# A nanobody against a WYL domain-containing protein

We begin with the surface the nanobody covers: a patch of strands and adjoining loops on a WYL domain-containing protein from Bacillaceae, where hydrophobic side chains lie among charged ones.

The target sequence is: MDGLLQRSIEENIPLEMIYLSENQELSQRKLIIKDLNDEYIIAYCLLRKQIRTFRRENILSIMPENRSKRPFLH

Our starting nanobody is: QVQLQESGGGLVQPGGSLRLSCAASGFDPGYVQDNWVRQAPGEGREWVSSIIRRSGPTYYADSVKGRFTIARDNVKNTLYLLMDSLKSDDTAVYYCARAKMESGGGSDGKDSWGQGTQVTVSS

This is the structural model for those sequences.
Amino acid sequence: MDGLLQRSIEENIPLEMIYLSENQELSQRKLIIKDLNDEYIIAYCLLRKQIRTFRRENILSIMPENRSKRPFLH
Amino acid sequence: QVQLQESGGGLVQPGGSLRLSCAASGFDPGYVQDNWVRQAPGEGREWVSSIIRRSGPTYYADSVKGRFTIARDNVKNTLYLLMDSLKSDDTAVYYCARAKMESGGGSDGKDSWGQGTQVTVSS
Repeated sequence: MDGLLQRSIEENIPLEMIYLSENQELSQRKLIIKDLNDEYIIAYCLLRKQIRTFRRENILSIMPENRSKRPFLH
Repeated sequence: QVQLQESGGGLVQPGGSLRLSCAASGFDPGYVQDNWVRQAPGEGREWVSSIIRRSGPTYYADSVKGRFTIARDNVKNTLYLLMDSLKSDDTAVYYCARAKMESGGGSDGKDSWGQGTQVTVSS
């Protein structure tokens, strides 16, 4: 995970993330990672067109945008 | 609960400058970023700039990069937006907002917002 986050920072690569909400709902987010530490990541959220801070423990999966196109098809 | 009050807006000519202020009072444990957001007439809200926690890093929308500077005075608990080279497209109500860490779908509604200050750029 940290290697991909660092690549996104360095190369401005969009990632797709599955994030667990407080309500136990999953959300899919498209992000460009700007910075990180032990607790959170700071990312530009392409859907909301703004900077948001995400709690690392709530990240379920993160992938390069093209690899995540169909993770949950039935 | 934190209260946020913007000031410093006004009428300015294209190419002019303004400094917006956002004074914070009250208690807001757990906030992680300060933001400026603007809303032009007839449009939705547009994110302008963010500063993370007390002293950085800073981020800007492409539309304002190089012209606007976000800054914070932690002693006065005051957020600033220094606006240079203003254009008519910058006309909007400017809001400051404080955000906590994203906790999922409901966390966006938990941001604290000021009442807004009007900036009008017209010739």

Numbering runs sequentially along each chain and follows no antibody scheme. At the start, the binder's CDR2 and framework Trp47 cover the area around target Ile42 and Ile51, while CDR1 meets target Thr53. CDR3 brings acidic side chains to target Arg29, Arg48 and Arg52.

All the structures and binding effects here are computed, and would need confirming by experiment. Each variant is built on, and compared with, the best design so far, which we call the template.

## 1. Ser50 to Ile and Asp108 to Tyr

We first change Ser50 to Ile in CDR2 and Asp108 to Tyr in CDR3, and the variant is predicted to bind more weakly. In the template, Ser50 rests against target Ile51, and Asp108 forms salt bridges with target Arg48 and Arg52. The variant cannot be placed reliably on the target, so crowding and lost charge pairing are only possible explanations.

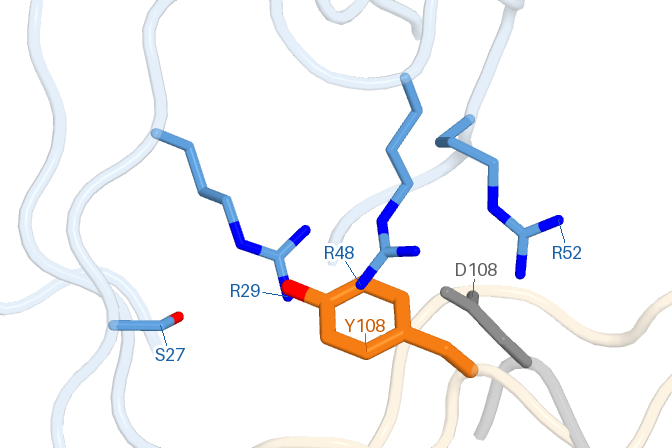
Asp108 to Tyr, overlaid on the template's pose, with the old side chain gray, the new one orange and target residues, including Arg48 and Arg52, blue. Each close-up shows one of several predicted models, with close polar atoms joined by dashes; the text goes by what most predictions agree on, which may be fewer bonds.

## 2. Ser50 to Tyr and Gly105 to His

Pairing Ser50 to Tyr with Gly105 to His in CDR3 comes out behind in the prediction. Both put rings in place of small residues, Ser50 beside target Ile51 and Gly105 grazing target Ser21. Bulk may be the trouble, but again we have no dependable model of the complex.

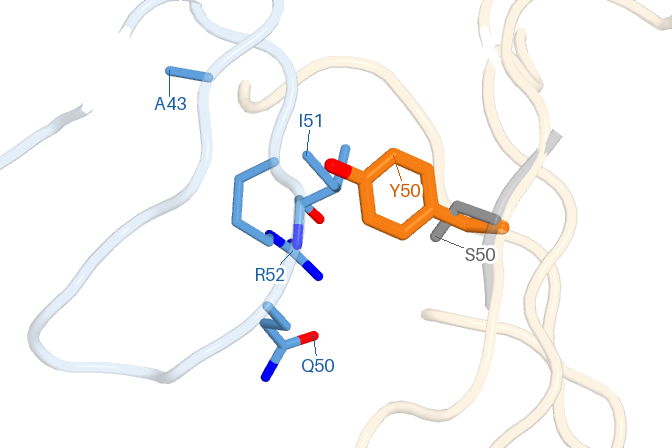
Ser50 to Tyr, overlaid on the template's pose near target Gln50 and Ile51.

## 3. Lys110 to Tyr

Lys110 to Tyr, in CDR3, is predicted to bind more tightly. The lysine forms a salt bridge with target Glu22, whereas the tyrosine lies against target Gln50 and hydrogen-bonds to it. The backbone of binder Asp108 and Gly109 gains hydrogen bonds to target Gln50 and Arg52, respectively.

There are losses too: binder Asp111 gives up its salt bridge with target Arg52, and binder Met101 leaves target Phe54. A better-seated loop plausibly outweighs them. This variant becomes the template.

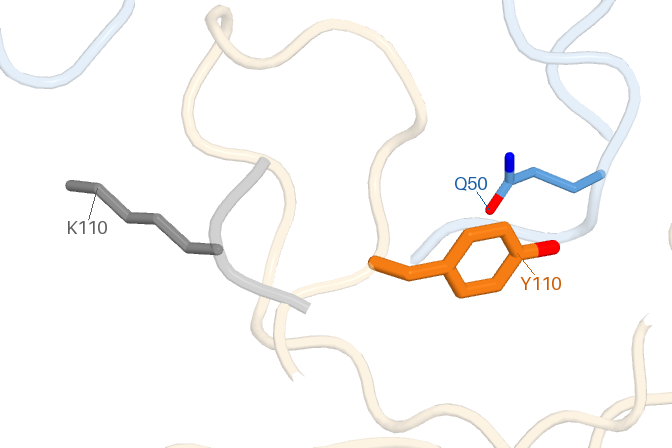
Lys110 to Tyr beside target Gln50, with the old binder overlaid on the new pose.

## 4. Pro57 to Ser and Gly105 to Ser

With Pro57 to Ser in CDR2 and Gly105 to Ser in CDR3, we expect a stronger binder. Position 57 only brushes target Asp35, before and after. Position 105 trades a backbone hydrogen bond to target Arg48 for a hydrogen bond to target Glu25, and binder Arg54 gains a salt bridge with target Glu39. Either substitution could be responsible, and both are carried forward.

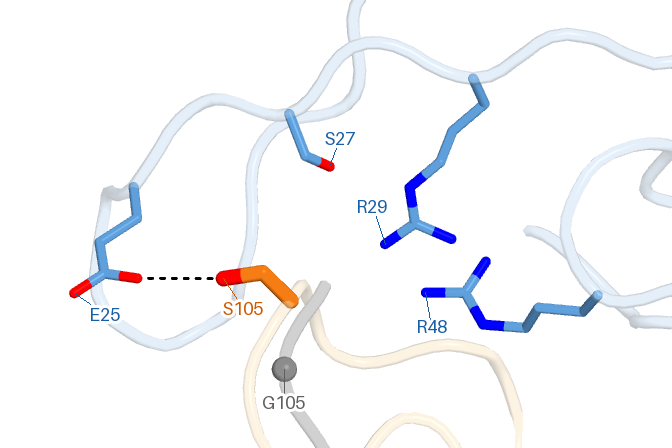
Gly105 to Ser among target Glu25, Ser27, Arg29 and Arg48.

## 5. Ser103 to Thr

Ser103 to Thr, in CDR3, is predicted to be damaging. Serine skims target Ser21 and Glu22; threonine, with its extra methyl group, skims Ser21 and Asn23. Packing elsewhere actually increases, so the contacts do not explain the result. We keep serine.

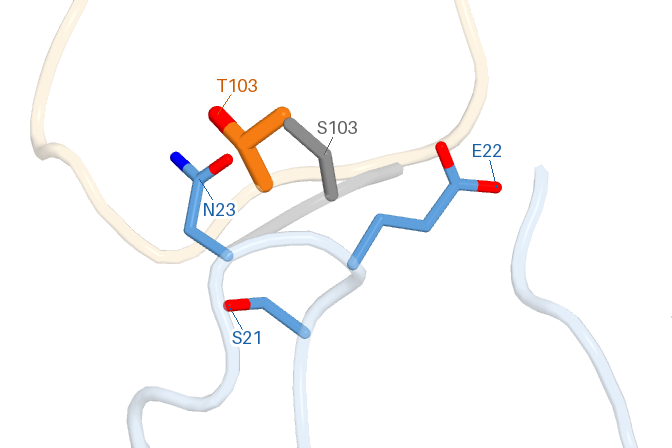
Ser103 to Thr near target Ser21, Glu22 and Asn23.

## 6. Met101 to Pro and Ser105 to Ala

Met101 to Pro and Ser105 to Ala, both in CDR3, together come out ahead in the prediction. Proline keeps methionine's contacts with target Tyr40 and Arg55, though not Thr53, and alanine gives up the hydrogen bond to target Glu25. Meanwhile, binder Gln33 settles against target Ile51, and the backbone of binder Ser107 bonds to target Arg52.

Proline restricts backbone motion and may hold the loop in a useful shape, but we cannot separate its effect from alanine's. Both enter the template.

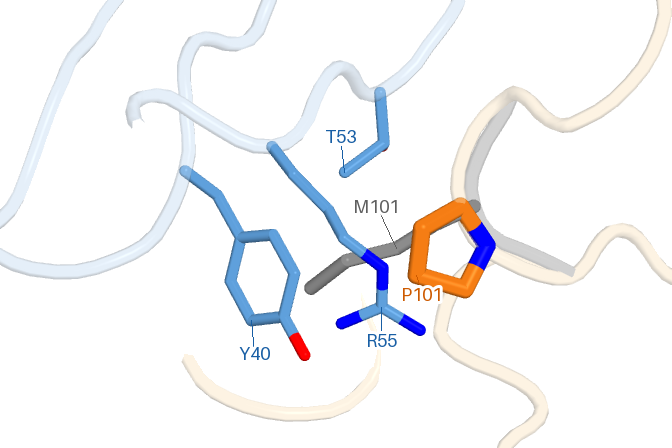
Met101 to Pro with target Tyr40, Thr53 and Arg55.

## 7. Tyr59 to Asp

Turning to CDR2, Tyr59 to Asp is predicted to bind far more weakly. The tyrosine spans target Lys34, Ile42 and Ile51, while aspartate reaches only Ile51. A short, charged side chain is probably poor cover for this largely nonpolar patch.

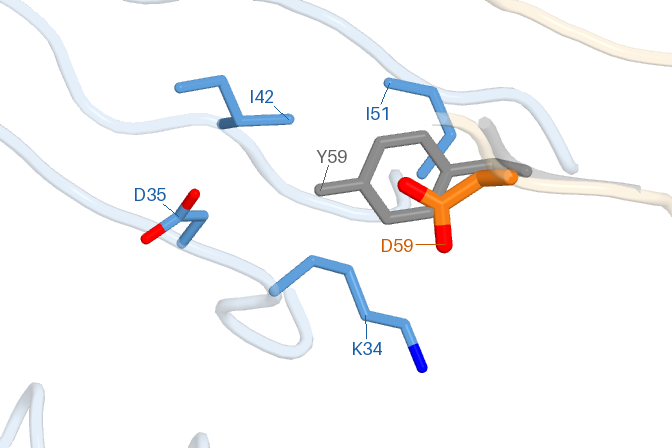
Tyr59 to Asp with target Lys34, Asp35, Ile42 and Ile51.

## 8. Ser103 to Thr and Gly109 to Ser

Combining Ser103 to Thr with Gly109 to Ser in CDR3 puts the variant far behind in the prediction. Threonine preserves the packing and backbone hydrogen bond that Ser103 now makes with target Glu22. Position 109 loses its light touch on target Gln50, and neighbouring binder Asp108 loses its backbone bond to that residue. The loop may be shifting, with either substitution contributing.

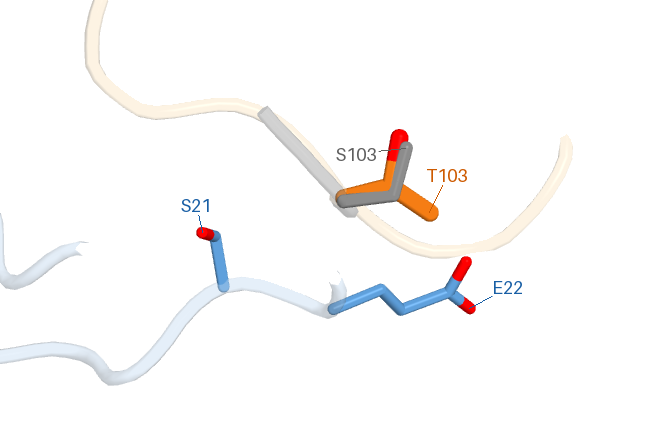
Ser103 to Thr beside target Ser21 and Glu22.

## 9. Gln33 to Met and Tyr110 to Gln

Gln33 to Met in CDR1, together with Tyr110 to Gln in CDR3, is predicted to be tolerated, with little net change. Methionine lies against target Ile51 and Thr53 without glutamine's hydrogen bonds. Gln110 scarcely reaches target Gln50, and binder Pro101 loses contact with target Tyr40. Methionine's nonpolar packing might offset these losses, though this pair cannot establish that. The template stays.

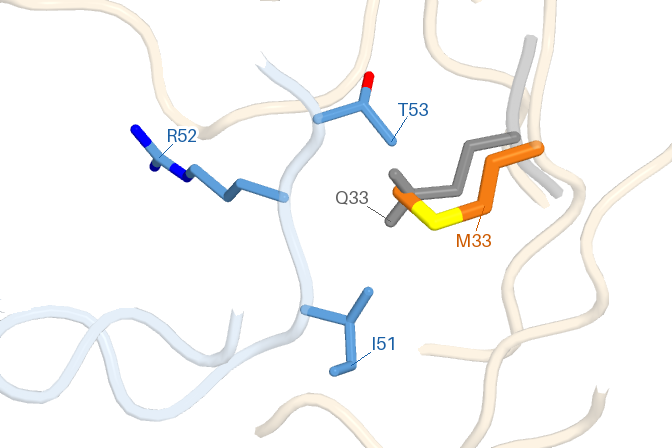
Gln33 to Met along target Ile51, Arg52 and Thr53.

## 10. Gly109 to Ser

Gly109 to Ser on its own is expected to give a weaker binder. As in variant 8, binder Asp108 loses its backbone bond to target Gln50. Binder Glu102 also loses packing against target Arg29, and new contacts from binder Asp108 and Tyr110 apparently do not compensate. Glycine may allow a backbone shape that serine adopts less easily.

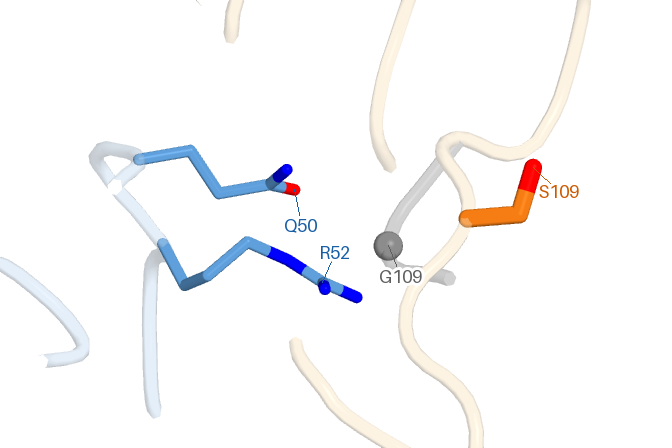
Gly109 to Ser near target Gln50 and Arg52.

## 11. Gly106 to Glu

Gly106 to Glu, in CDR3, leaves predicted binding about the same. A salt bridge with target Arg48 replaces a backbone hydrogen bond to that residue, while binder Glu102 loses packing against target Arg29. Charged groups must shed water to pair up, which may be why the exchange looks even. Glycine stays in the template.

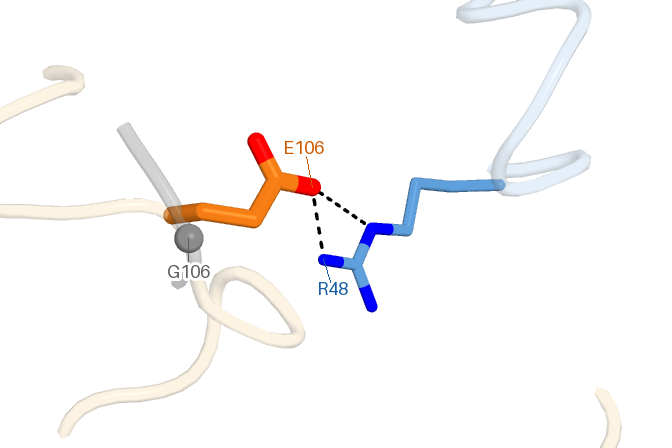
Gly106 to Glu beside target Arg48.

## 12. Tyr59 to Glu and Ser107 to Gln

Tyr59 to Glu in CDR2, with Ser107 to Gln in CDR3, is predicted to be severely damaging. Glutamate reaches target Lys34 and Ile51 but misses Ile42. The backbone bond from position 107 moves from target Arg52 to Arg48, and binder Asp108 loses its bond to target Gln50. The missing Ile42 contact echoes variant 7, although both substitutions may matter here.

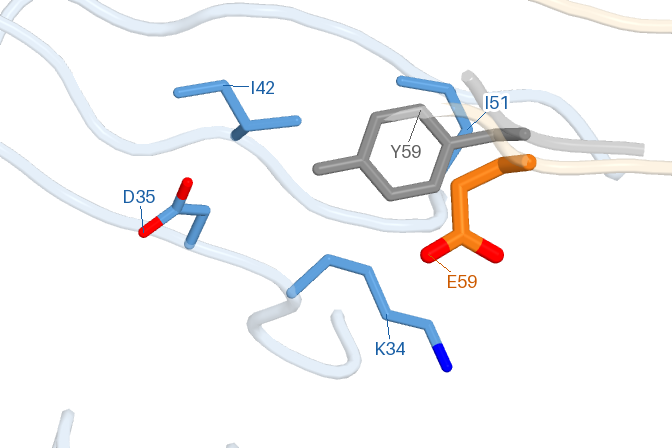
Tyr59 to Glu with target Lys34, Asp35, Ile42 and Ile51.

## 13. Tyr59 to Ile

With Tyr59 to Ile alone, we expect a much weaker binder. Isoleucine retains only the contact with target Ile51, and new hydrogen bonds from binder Ser55 and Ser57 to target Asp35 do not rescue it. So being hydrophobic seems insufficient. Every replacement tried here loses target Ile42, suggesting that the reach and broad face of the tyrosine ring are what count.

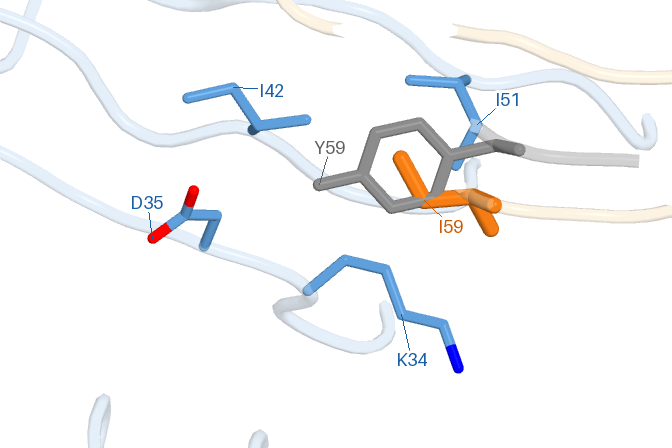
Tyr59 to Ile with target Lys34, Asp35, Ile42 and Ile51.

## 14. Glu102 to Lys and Asp108 to Leu

Back in CDR3, Glu102 to Lys plus Asp108 to Leu is predicted to bind far more weakly. Lysine keeps glutamate's packing and its backbone bond to target Thr53, but loses the bond to target Tyr19. It also sets a positive charge beside target Arg29 and Arg52, where glutamate forms salt bridges.

Leu108 lacks aspartate's backbone bonds to target Gln50 and Arg52, and binder Tyr110 no longer rests on Gln50. Repulsion is a likely contributor, though its share is not isolated.

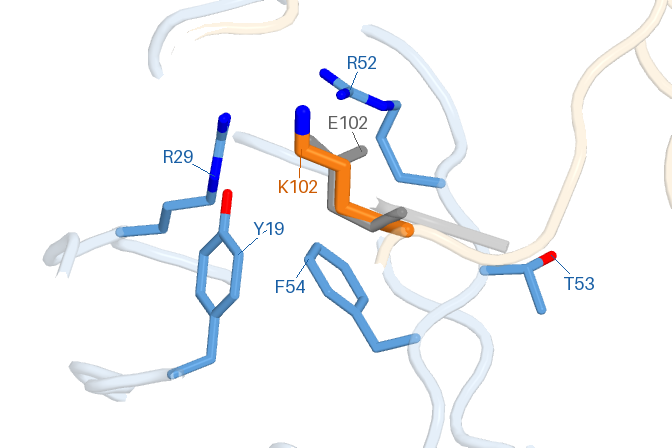
Glu102 to Lys among target Tyr19, Arg29, Arg52, Thr53 and Phe54.

## 15. Val32 to His

Val32 to His, in CDR1, comes out far behind in the prediction. Valine sits against target Thr53, whereas histidine meets target Tyr40 instead, and binder Asp108 loses its backbone bond to target Gln50. The larger, more polar ring may not fit valine's place, disturbing the interface farther away.

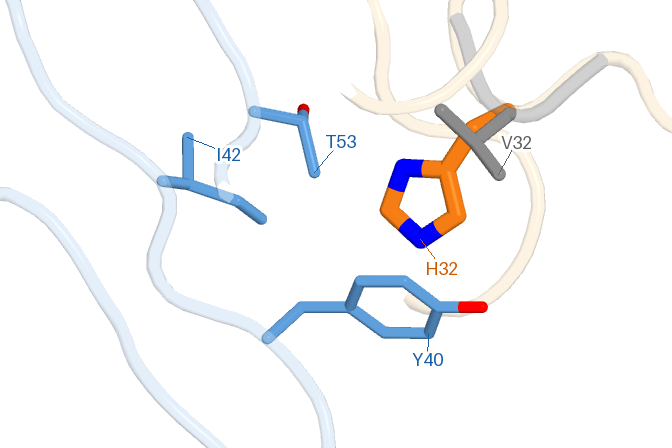
Val32 to His near target Tyr40, Ile42 and Thr53.

## 16. Tyr110 to Leu

For Tyr110 to Leu, in CDR3, the prediction is weaker binding. Leucine's side chain cannot hydrogen-bond and makes only glancing contact with target Gln50. Binder Glu102, Ser103 and Ser107 also lose contacts, so tyrosine may help position the wider loop. Yet glutamine is tolerated here alongside Met33 in variant 9, so the need for tyrosine may depend on context.

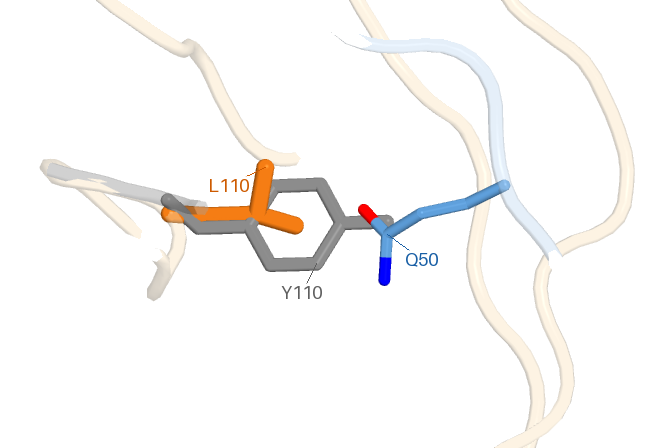
Tyr110 to Leu beside target Gln50.

## 17. Arg54 to Tyr

Arg54 to Tyr, in CDR2, is predicted to be roughly neutral. Salt bridges with target Asp38 and Glu39 give way to packing against target Tyr40, and binder Gln33 gains a hydrogen bond to the backbone of target Thr53. These interactions seem to balance, and the template keeps arginine.

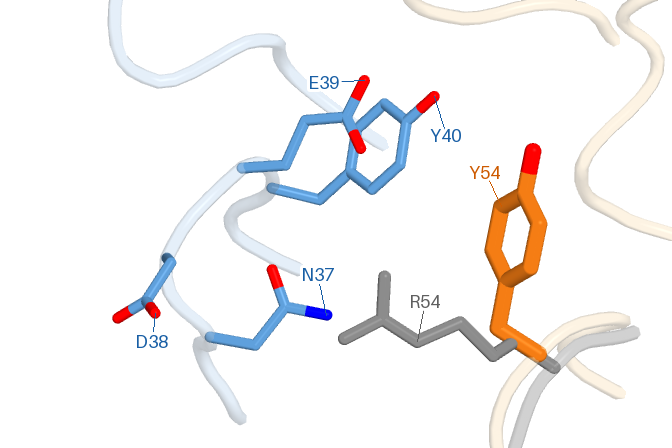
Arg54 to Tyr near target Asp38, Glu39 and Tyr40.

## What the target wants from a binder

The best design overall is variant 6, which is predicted to bind far more tightly than the start. Relative to that start, it carries Pro57 to Ser, Met101 to Pro, Gly105 to Ala and Lys110 to Tyr.

Its sequence is: QVQLQESGGGLVQPGGSLRLSCAASGFDPGYVQDNWVRQAPGEGREWVSSIIRRSGSTYYADSVKGRFTIARDNVKNTLYLLMDSLKSDDTAVYYCARAKPESGAGSDGYDSWGQGTQVTVSS

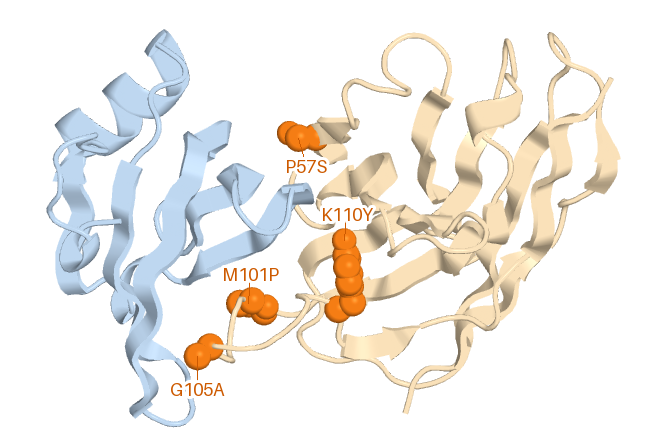
The final complex, with the target pale blue, the binder pale orange and the side chains that differ from the start as orange spheres.

The predictions favor an aromatic Tyr59 across target Lys34, Ile42 and Ile51, and a compact, nonpolar Val32 against target Thr53. In CDR3, they favor an acidic Glu102 by target Arg29 and Arg52, Tyr110 on target Gln50, and a loop backbone that hydrogen-bonds to target Arg48, Gln50 and Arg52. Small residues suit binder positions 103 and 109, while Ser57, Pro101 and Ala105 are supported only as parts of paired substitutions.

Binder positions 54 and 106 appear to offer some freedom. The predictions argue against removing the ring at 59 or enlarging 32, 103 or 109 and, less certainly because those substitutions come in pairs, against bulk at 50, a positive charge at 102 or a large hydrophobic side chain at 108.